# Editing a nanobody against an archaeal transposase domain

The starting design is a 116-residue nanobody that lies across helices and neighboring loops of its target, a transposase IS4-like domain-containing protein from Sulfolobaceae.

Target sequence: MLLLAFVTQVNGMTKDEVVKALVEQVVAMGFKVRLMTLDAGFYTIDVLNFVSQFKYVIAVPVGDVKVYEEFDGEYETNSKRHRRDEQVKFRLLVYSKEKVRRKKRTLVYFARATNLDLPKGRC

Starting nanobody: EVQLVESGGGQVETGGSLRLSCQASGSISSFAYIAWFRQRPGKEREFVATILIKFGSTTYGSSVKGRFTISRDNAKSTVYLQMNSLKPEDTAVYYCYALSLYDDSWGQGTQVTVSS

Computed backbone of the complex, before any changes:
């Protein structure tokens, strides 16, 4: 999809309000919203609740999910939070990549939240 | 496959009102959004109004803002377009469009004619 829309973020807009405004603008131009891809700054409960109506992929800070192994499965947001109705479920994908520095090999993890039904390598 | 049926079109004088209905064959709670588009004679289809179903937020095209109102009735699986202060340039075929997670659907259209 060619990006044909822009939303000027005003002071005080929450991340979900930004995403809602972008969707409204895209629809107003007559385009279909087929897939949303969002960076980790949009990994919030409110954004997850809104985008679940669409196909999406959101980058996830690995420290927020603390899954330090390759993973593909259902994930529920932090169950140590106060209320069940504030928890969100999604498909969590965690990838690893080997990084070599000073002849040391370390694994670096990357994570995505999605509702796509494709194999991990295709997300 | 969801089917959409528009109704409520017809002929009305300038300054009059009409209410269009778009009835879905299944629950509209499964849709991301439902929108109205129109096609004026000899023109390309243009956006009129949309409603995001889960949150109820609405957006309007600049030529209809303040005159048209989109709304919904989940119990009847229906979205409405209330058209007030109608003008001859509102004469068009009006189409309902719905997007769900996996597919989309268009209605067959309903004619609105606004006479001078």

Residues are numbered sequentially along each chain, without an antibody numbering scheme. All structures and outcomes here are computed rather than measured, with each effect judged by comparing predicted interfaces.

In CDR1, the nanobody's Ala32 rests against target Gln53 and Phe54, while its Tyr33 touches target Val27 and Phe54. Framework residues Phe37 and Phe47 cover target Val27, Ala28 and Gly30. CDR2 meets the helical residues Lys20, Glu24, Val27 and Phe50, and CDR3 reaches the target loops around Lys32 and Phe54.

Each step makes two edits to the nanobody and is compared with the baseline, the best design up to that point.

## Step 1: Ala32Gly and Tyr97Arg

With Ala32Gly and Tyr97Arg, predicted binding is much weaker. Glycine removes the methyl group that meets target Gln53 and Phe54. Arginine puts a positive charge where tyrosine lay against target Lys32, possibly causing repulsion. The variant cannot be placed reliably, so both explanations are inferences from the old contacts.

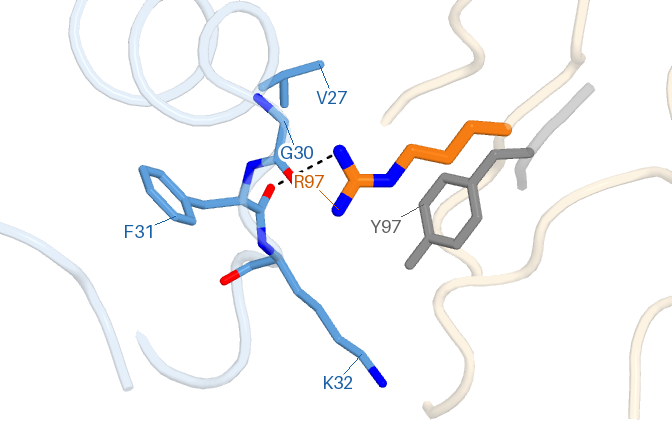
Tyr97Arg near target Val27, Gly30, Phe31 and Lys32, with the old side chain gray, the new one orange and target residues blue. Only one of the repeated predictions is pictured each time, with dashes for its possible hydrogen bonds; the discussion ignores those that don't recur across predictions.

## Step 2: Ala32Ile and Lys54His

Pairing Ala32Ile with Lys54His makes the modelled interface deteriorate sharply, leaving its arrangement uncertain. Isoleucine may be too bulky beside target Gln53 and Phe54. The nanobody's Lys54 hydrogen-bonds to the backbone of target Asn49, which the shorter histidine might not reach.

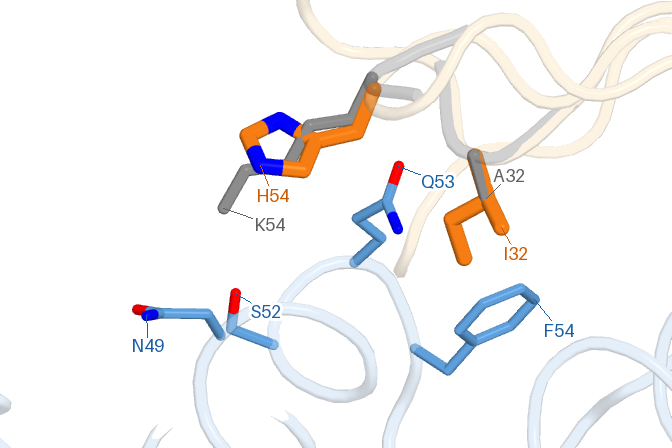
Ala32Ile and Lys54His laid onto the earlier pose, beside target Asn49, Gln53 and Phe54.

## Step 3: Thr59Arg and Tyr102Arg

Thr59Arg and Tyr102Arg are predicted to diminish binding greatly. The original threonine touches target Glu24, and the tyrosine leans on target Lys55. Arginine could in principle pair with the glutamate but would bring like charges together at the lysine. No dependable pose shows whether either happens.

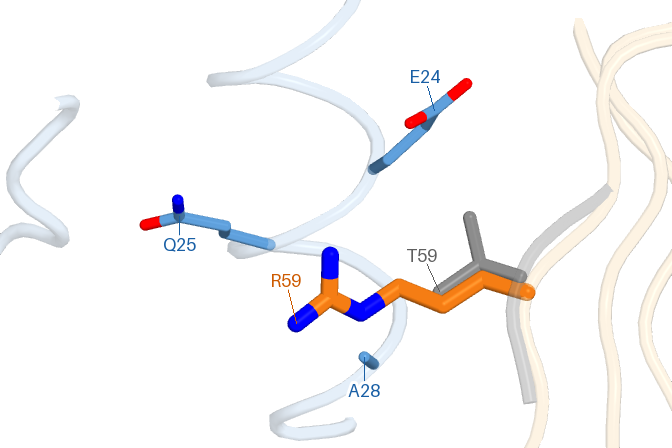
Thr59Arg near target Glu24, Gln25 and Ala28.

## Step 4: Ala32Thr and Thr50Met

The modelled interaction gets weaker with Ala32Thr and Thr50Met. Both enlarge small side chains that already touch the target, the alanine at Gln53 and Phe54 and the threonine at Val27. Crowding is plausible, though the new placement is too uncertain to confirm it.

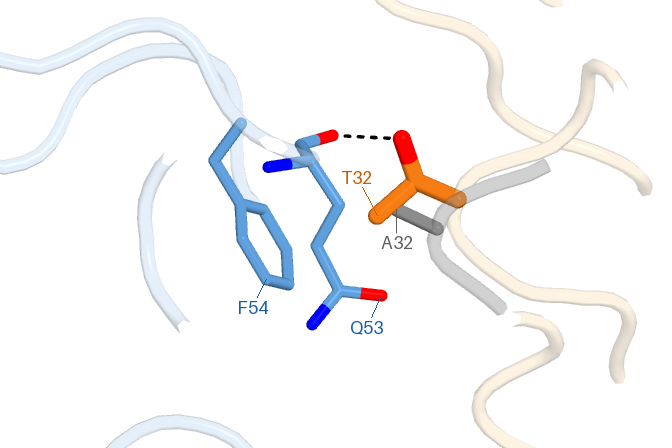
Ala32Thr beside target Gln53 and Phe54.

## Step 5: Phe31Gln and Leu101Trp

After Phe31Gln and Leu101Trp, predicted binding is far weaker, with no settled pose. The nanobody's Phe31 only grazes target Gln53, but it may help shape CDR1. Its Leu101 rests on target Phe54 and Lys55, where a broad, rigid tryptophan could be hard to fit.

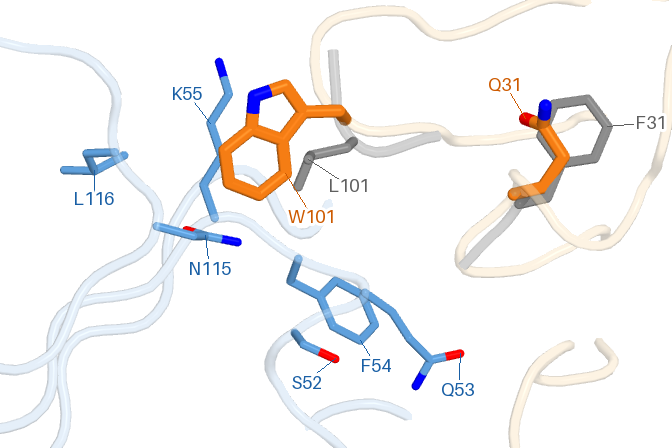
Phe31Gln and Leu101Trp laid onto the earlier pose, near target Gln53, Phe54 and Lys55.

## Step 6: Phe55Tyr and Leu101Arg

With Phe55Tyr and Leu101Arg, the modelled interface improves, and this variant becomes the baseline. Tyrosine keeps the ring contacts with target Lys20 and Phe50. Arginine still lies against target Phe54 and Lys55, adding a hydrogen bond to the backbone of target Ser52 and a backbone-to-backbone bond with target Gln53.

A long chain with a polar tip may suit this loop edge, although the edits are not tested separately. Elsewhere, the nanobody's Leu52 gains contact with target Glu24, and its Lys54 loses the bond to target Asn49.

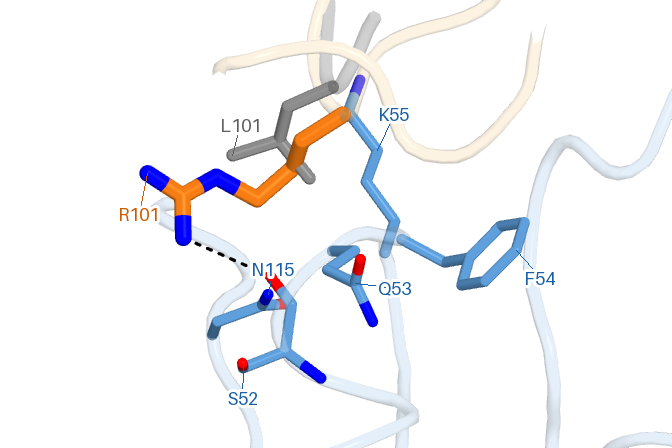
Leu101Arg among target Ser52, Gln53, Phe54 and Lys55.

## Step 7: Ser57Asn and Leu99Glu

Ser57Asn and Leu99Glu are predicted to boost binding, and both are carried forward. Asparagine gives up serine's hydrogen bond to target Glu24 and only brushes that residue and Lys20. Glutamate trades leucine's contact with target Phe54 for packing against target Lys32 and Val33, plus a hydrogen bond to the Val33 backbone.

That bond, and a negative charge near a lysine, may outweigh the losses. These also include the nanobody's Lys54 contact with target Gln53 and a baseline salt bridge between its Asp104 and target Arg34.

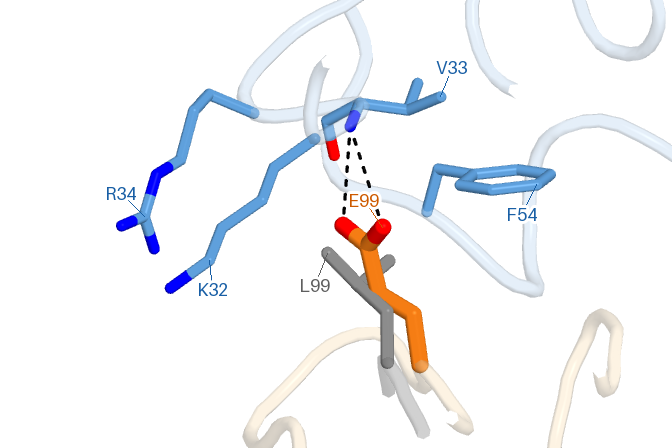
Leu99Glu beside target Lys32, Val33, Arg34 and Phe54.

## Step 8: Glu99Phe and Arg101Thr

Under Glu99Phe and Arg101Thr, the modelled interaction gets much weaker. Both new side chains touch target Phe54, but the backbone hydrogen bonds to target Val33 and Gln53 disappear, as do their contacts with target Lys32 and Lys55. CDR3 seems to lose its hold on two loops at once.

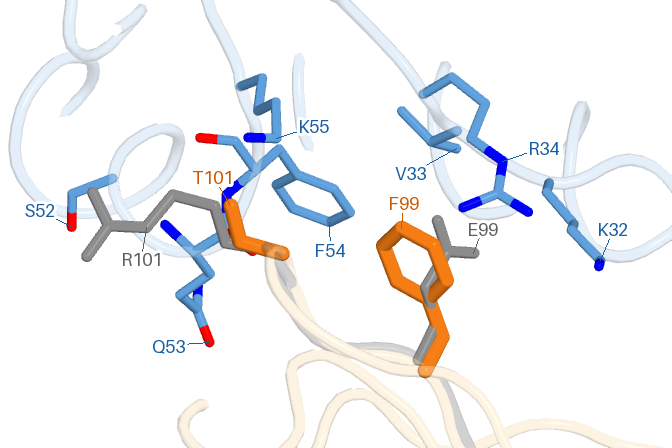
Glu99Phe and Arg101Thr near target Lys32, Val33, Gln53 and Phe54.

## Step 9: Ala32Gly and Asn57Ile

Predicted binding is far weaker for Ala32Gly with Asn57Ile, and the nanobody's position becomes unclear. Glycine again strips away the methyl beside target Gln53 and Phe54 and may loosen CDR1. Isoleucine replaces a lightly touching polar group with a greasy one near the charged target residues Lys20 and Glu24.

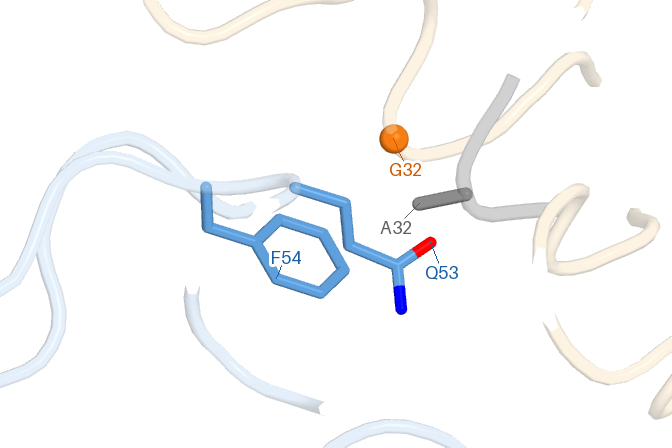
Ala32Gly next to target Gln53 and Phe54.

## Step 10: Tyr33Arg and Tyr97Arg

The interface deteriorates badly in the model when Tyr33Arg joins Tyr97Arg. The nanobody's Tyr33 spans target Val27 and Phe54, a hydrophobic patch that probably suits a ring better than a charge. The other arginine again risks repelling target Lys32. Neither one's contacts can be resolved.

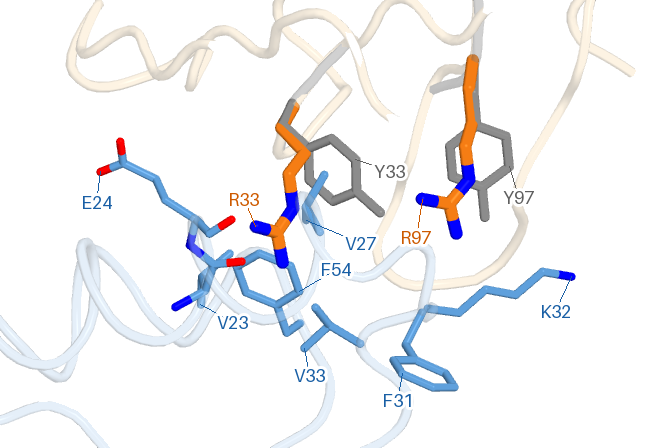
Tyr33Arg and Tyr97Arg laid onto the earlier pose, near target Val27, Lys32 and Phe54.

## Step 11: Asn57Ser and Arg101Lys

Together, Asn57Ser and Arg101Lys are predicted to diminish binding. Serine restores its hydrogen bond to target Glu24, and the nanobody's Lys54 regains contact with target Gln53. The new lysine keeps the backbone bond to target Gln53 and the packing against Phe54 but leaves target Lys55. With gains alongside that loss, the contacts offer no clear explanation.

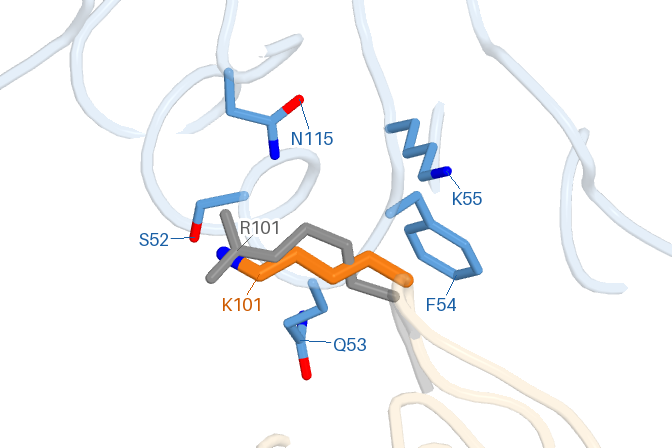
Arg101Lys near target Gln53, Phe54 and Lys55.

## Step 12: Glu99Phe and Asp104Gly

Glu99Phe with Asp104Gly leaves predicted binding much weaker. Phenylalanine shifts onto target Phe54, abandoning target Lys32 and the bond to Val33. Glycine loses aspartate's salt bridge to the same lysine and makes no lasting contact. The nanobody's Arg101 gains packing against target Gln53, but that apparently cannot offset removing both acidic partners of the lysine.

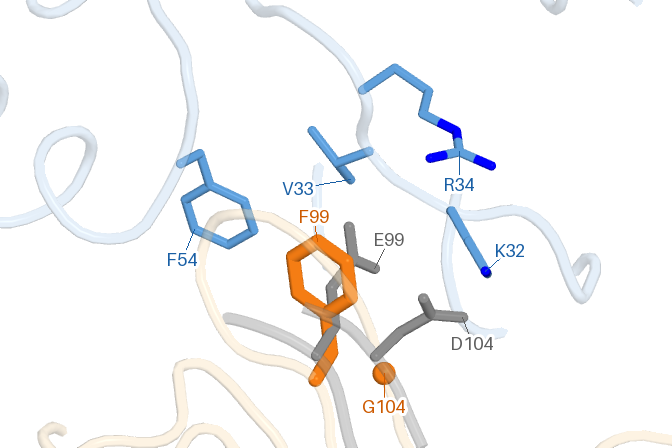
Glu99Phe and Asp104Gly near target Lys32, Val33, Arg34 and Phe54.

## Step 13: Asn57Glu and Arg101Lys

When Asn57Glu accompanies Arg101Lys, the modelled interaction gets far weaker and no trustworthy pose emerges. The new glutamate replaces a neutral residue close to target Glu24, so repulsion is possible despite nearby target Lys20. Whether lysine keeps arginine's contacts with target Gln53, Phe54 and Lys55 is unknown.

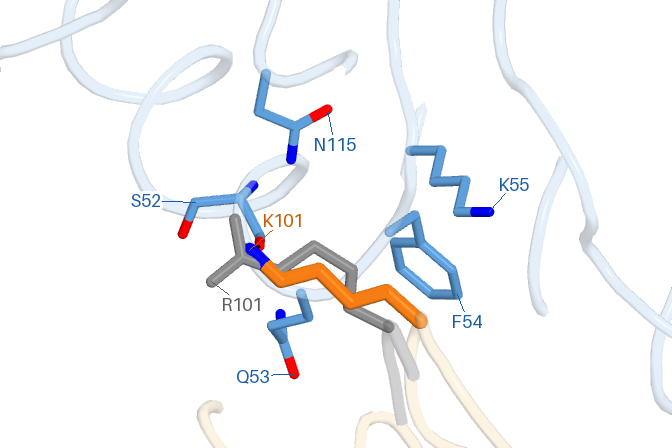
Arg101Lys beside target Ser52, Gln53, Phe54 and Lys55.

## Step 14: Tyr33His and Tyr55Arg

Tyr33His plus Tyr55Arg is predicted to diminish binding severely. Histidine offers a smaller, more polar ring to target Val27 and Phe54. Arginine removes the ring lying against target Phe50 and brings positive charge toward target Lys20. Lost aromatic packing is a reasonable guess, since the variant's placement is unreliable.

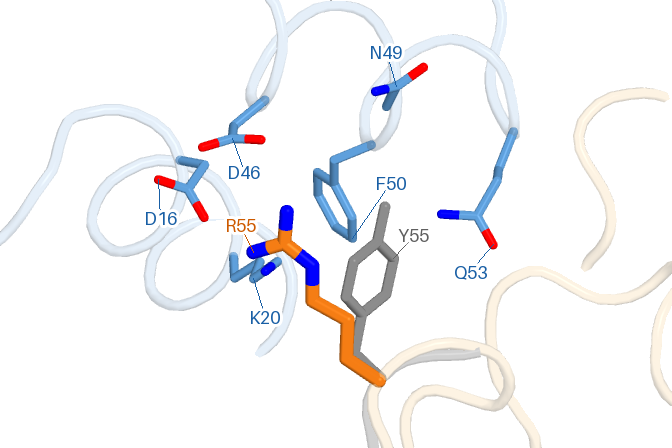
Tyr55Arg laid onto the earlier pose, near target Lys20, Asp46 and Phe50.

## Step 15: Ser100Asn and Asp103Tyr

Predicted binding is stronger with Ser100Asn and Asp103Tyr, making this the new baseline. The contacts do not explain it. Asparagine only skims target Gln53, as serine did, and neither aspartate nor tyrosine at position 103 touches the target consistently. The nanobody's Arg101 even loses contact with target Lys55. An effect on the shape of CDR3 is possible.

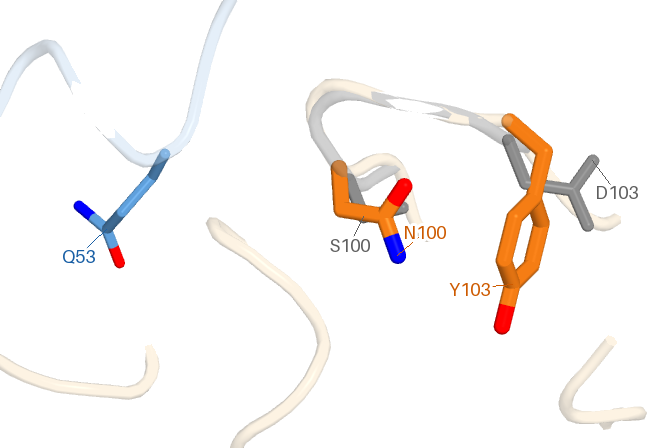
Ser100Asn and Asp103Tyr, shown with target Gln53.

## Step 16: Thr50Ser and Glu99Leu

With Thr50Ser and Glu99Leu, the modelled interface deteriorates greatly and its geometry is in doubt. Serine lacks the methyl that probably helps threonine meet target Val27. Leucine, although present in the starting design, cannot make glutamate's side-chain bond to the backbone of target Val33.

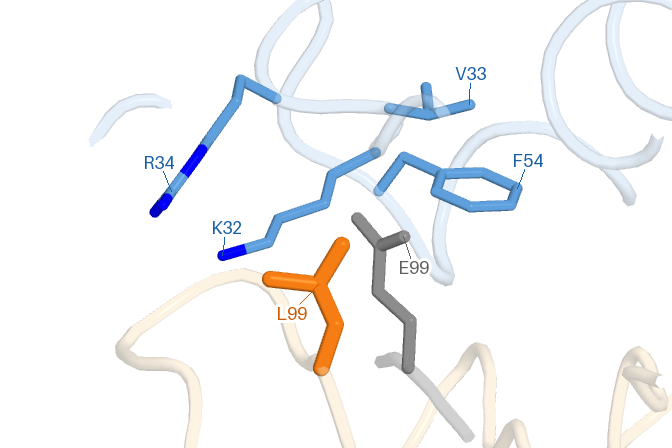
Glu99Leu near target Lys32, Val33, Arg34 and Phe54.

## Step 17: Ala35Gly and Arg101Phe

Ala35Gly and Arg101Phe make predicted binding much weaker, with no clear docking position. The alanine has only marginal contact with target Val27, but glycine could destabilize the nanobody's own strand. Phenylalanine, like tryptophan earlier, puts a rigid ring by target Gln53 and Phe54, where flexibility may matter.

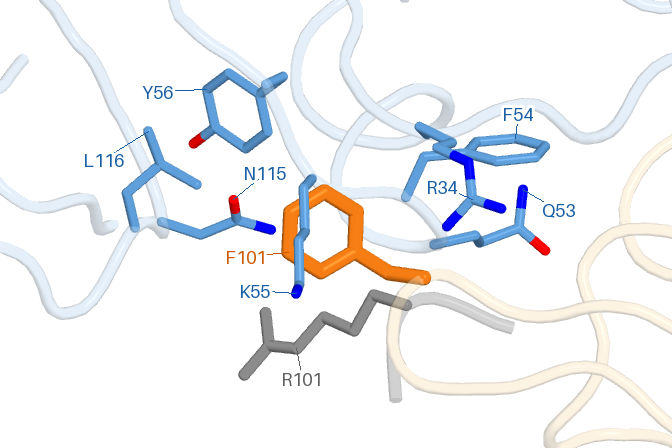
Arg101Phe laid onto the earlier pose, near target Gln53, Phe54, Lys55 and Asn115.

## Step 18: Glu99Phe and Arg101Lys

Combining Glu99Phe with Arg101Lys leaves predicted binding essentially unchanged, so the baseline stays. Phenylalanine loses target Lys32 and the bond to target Val33, but packs against both Val33 and Phe54. Lysine keeps arginine's contacts, adds packing against target Gln53 and hydrogen-bonds to the backbone of target Ser52.

These gains may balance the losses. Both edits appeared earlier in pairs with weaker predicted binding, so their effects seem to depend on the surrounding sequence.

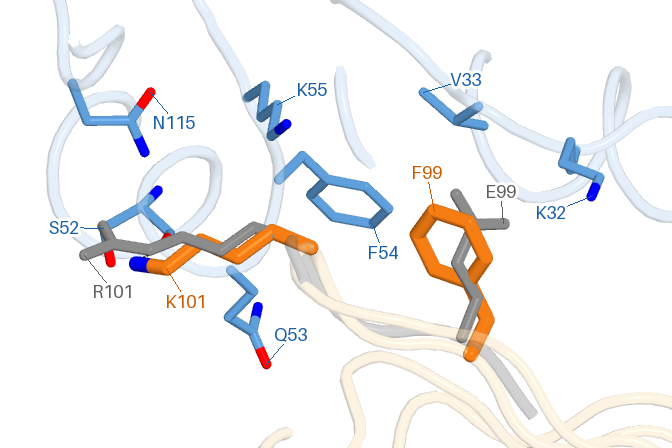
Glu99Phe and Arg101Lys among target Val33, Ser52, Gln53 and Phe54.

## Step 19: Glu99Asn and Arg101Gln

The modelled interaction gets weaker with Glu99Asn and Arg101Gln. The shorter, neutral asparagine hardly reaches target Val33, and the nanobody's Thr59 loses its packing against target Glu24. Glutamine keeps arginine's contacts and adds hydrogen bonds to target Asn115 and the Ser52 backbone. Those extra bonds apparently do not compensate for the losses.

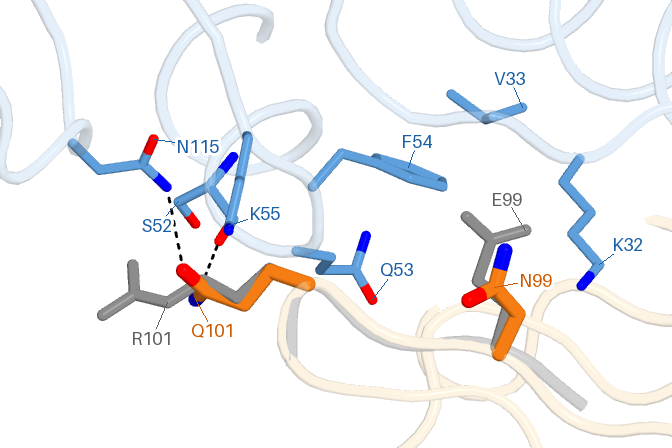
Glu99Asn and Arg101Gln near target Lys32, Val33, Ser52, Gln53 and Asn115.

## The final design

The best design is the one from step 15, carrying Phe55Tyr, Ser57Asn, Leu99Glu, Ser100Asn, Leu101Arg and Asp103Tyr. Its predicted binding is far stronger than that of the starting nanobody, and its interface is modelled with confidence.

Final sequence: EVQLVESGGGQVETGGSLRLSCQASGSISSFAYIAWFRQRPGKEREFVATILIKYGNTTYGSSVKGRFTISRDNAKSTVYLQMNSLKPEDTAVYYCYAENRYYDSWGQGTQVTVSS

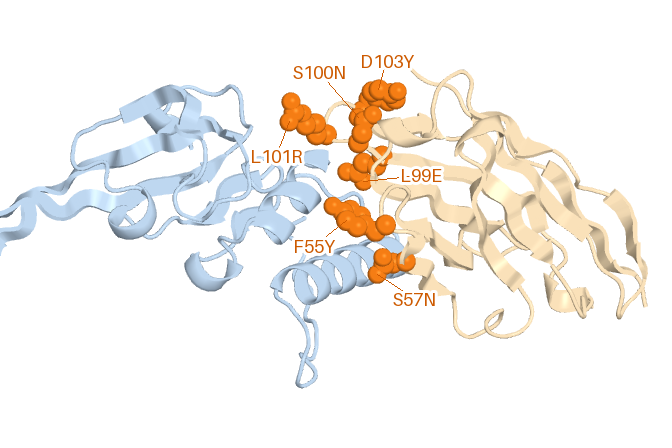
The final complex, with the target pale blue, the nanobody pale orange and side chains that differ from the start as orange spheres.

## What this target wants from a binder

Because edits came in pairs, preferences at single positions remain inferences. The predictions favor close hydrophobic packing over target Val27, Phe50 and Phe54. The nanobody supplies it with small side chains at Ala32 and Thr50, aromatic rings at Tyr33 and Tyr55, and Leu52. Its framework Phe37 and Phe47 extend the cover, while its Thr59 hydrogen-bonds to target Glu24.

In CDR3, the predictions favor acidic residues facing target Lys32, with Asp104 forming a salt bridge and Glu99 reaching the backbone of target Val33. Position 101 suits a long, flexible, positively charged side chain that lies against target Phe54 while its backbone bonds to target Gln53. Arginine does this, and lysine paired with Phe99 fares about as well. The nanobody's Asn57, Asn100 and Tyr103 belong to the favored design despite little direct contact.

The modelled results argue against resizing nanobody positions 32 and 50, replacing the tyrosines at 33, 55, 97 or 102 with arginine, or putting a ring or a short side chain at 101. Above all, they caution against removing both acidic residues facing target Lys32, or loosening CDR3's hold on both target loops at once.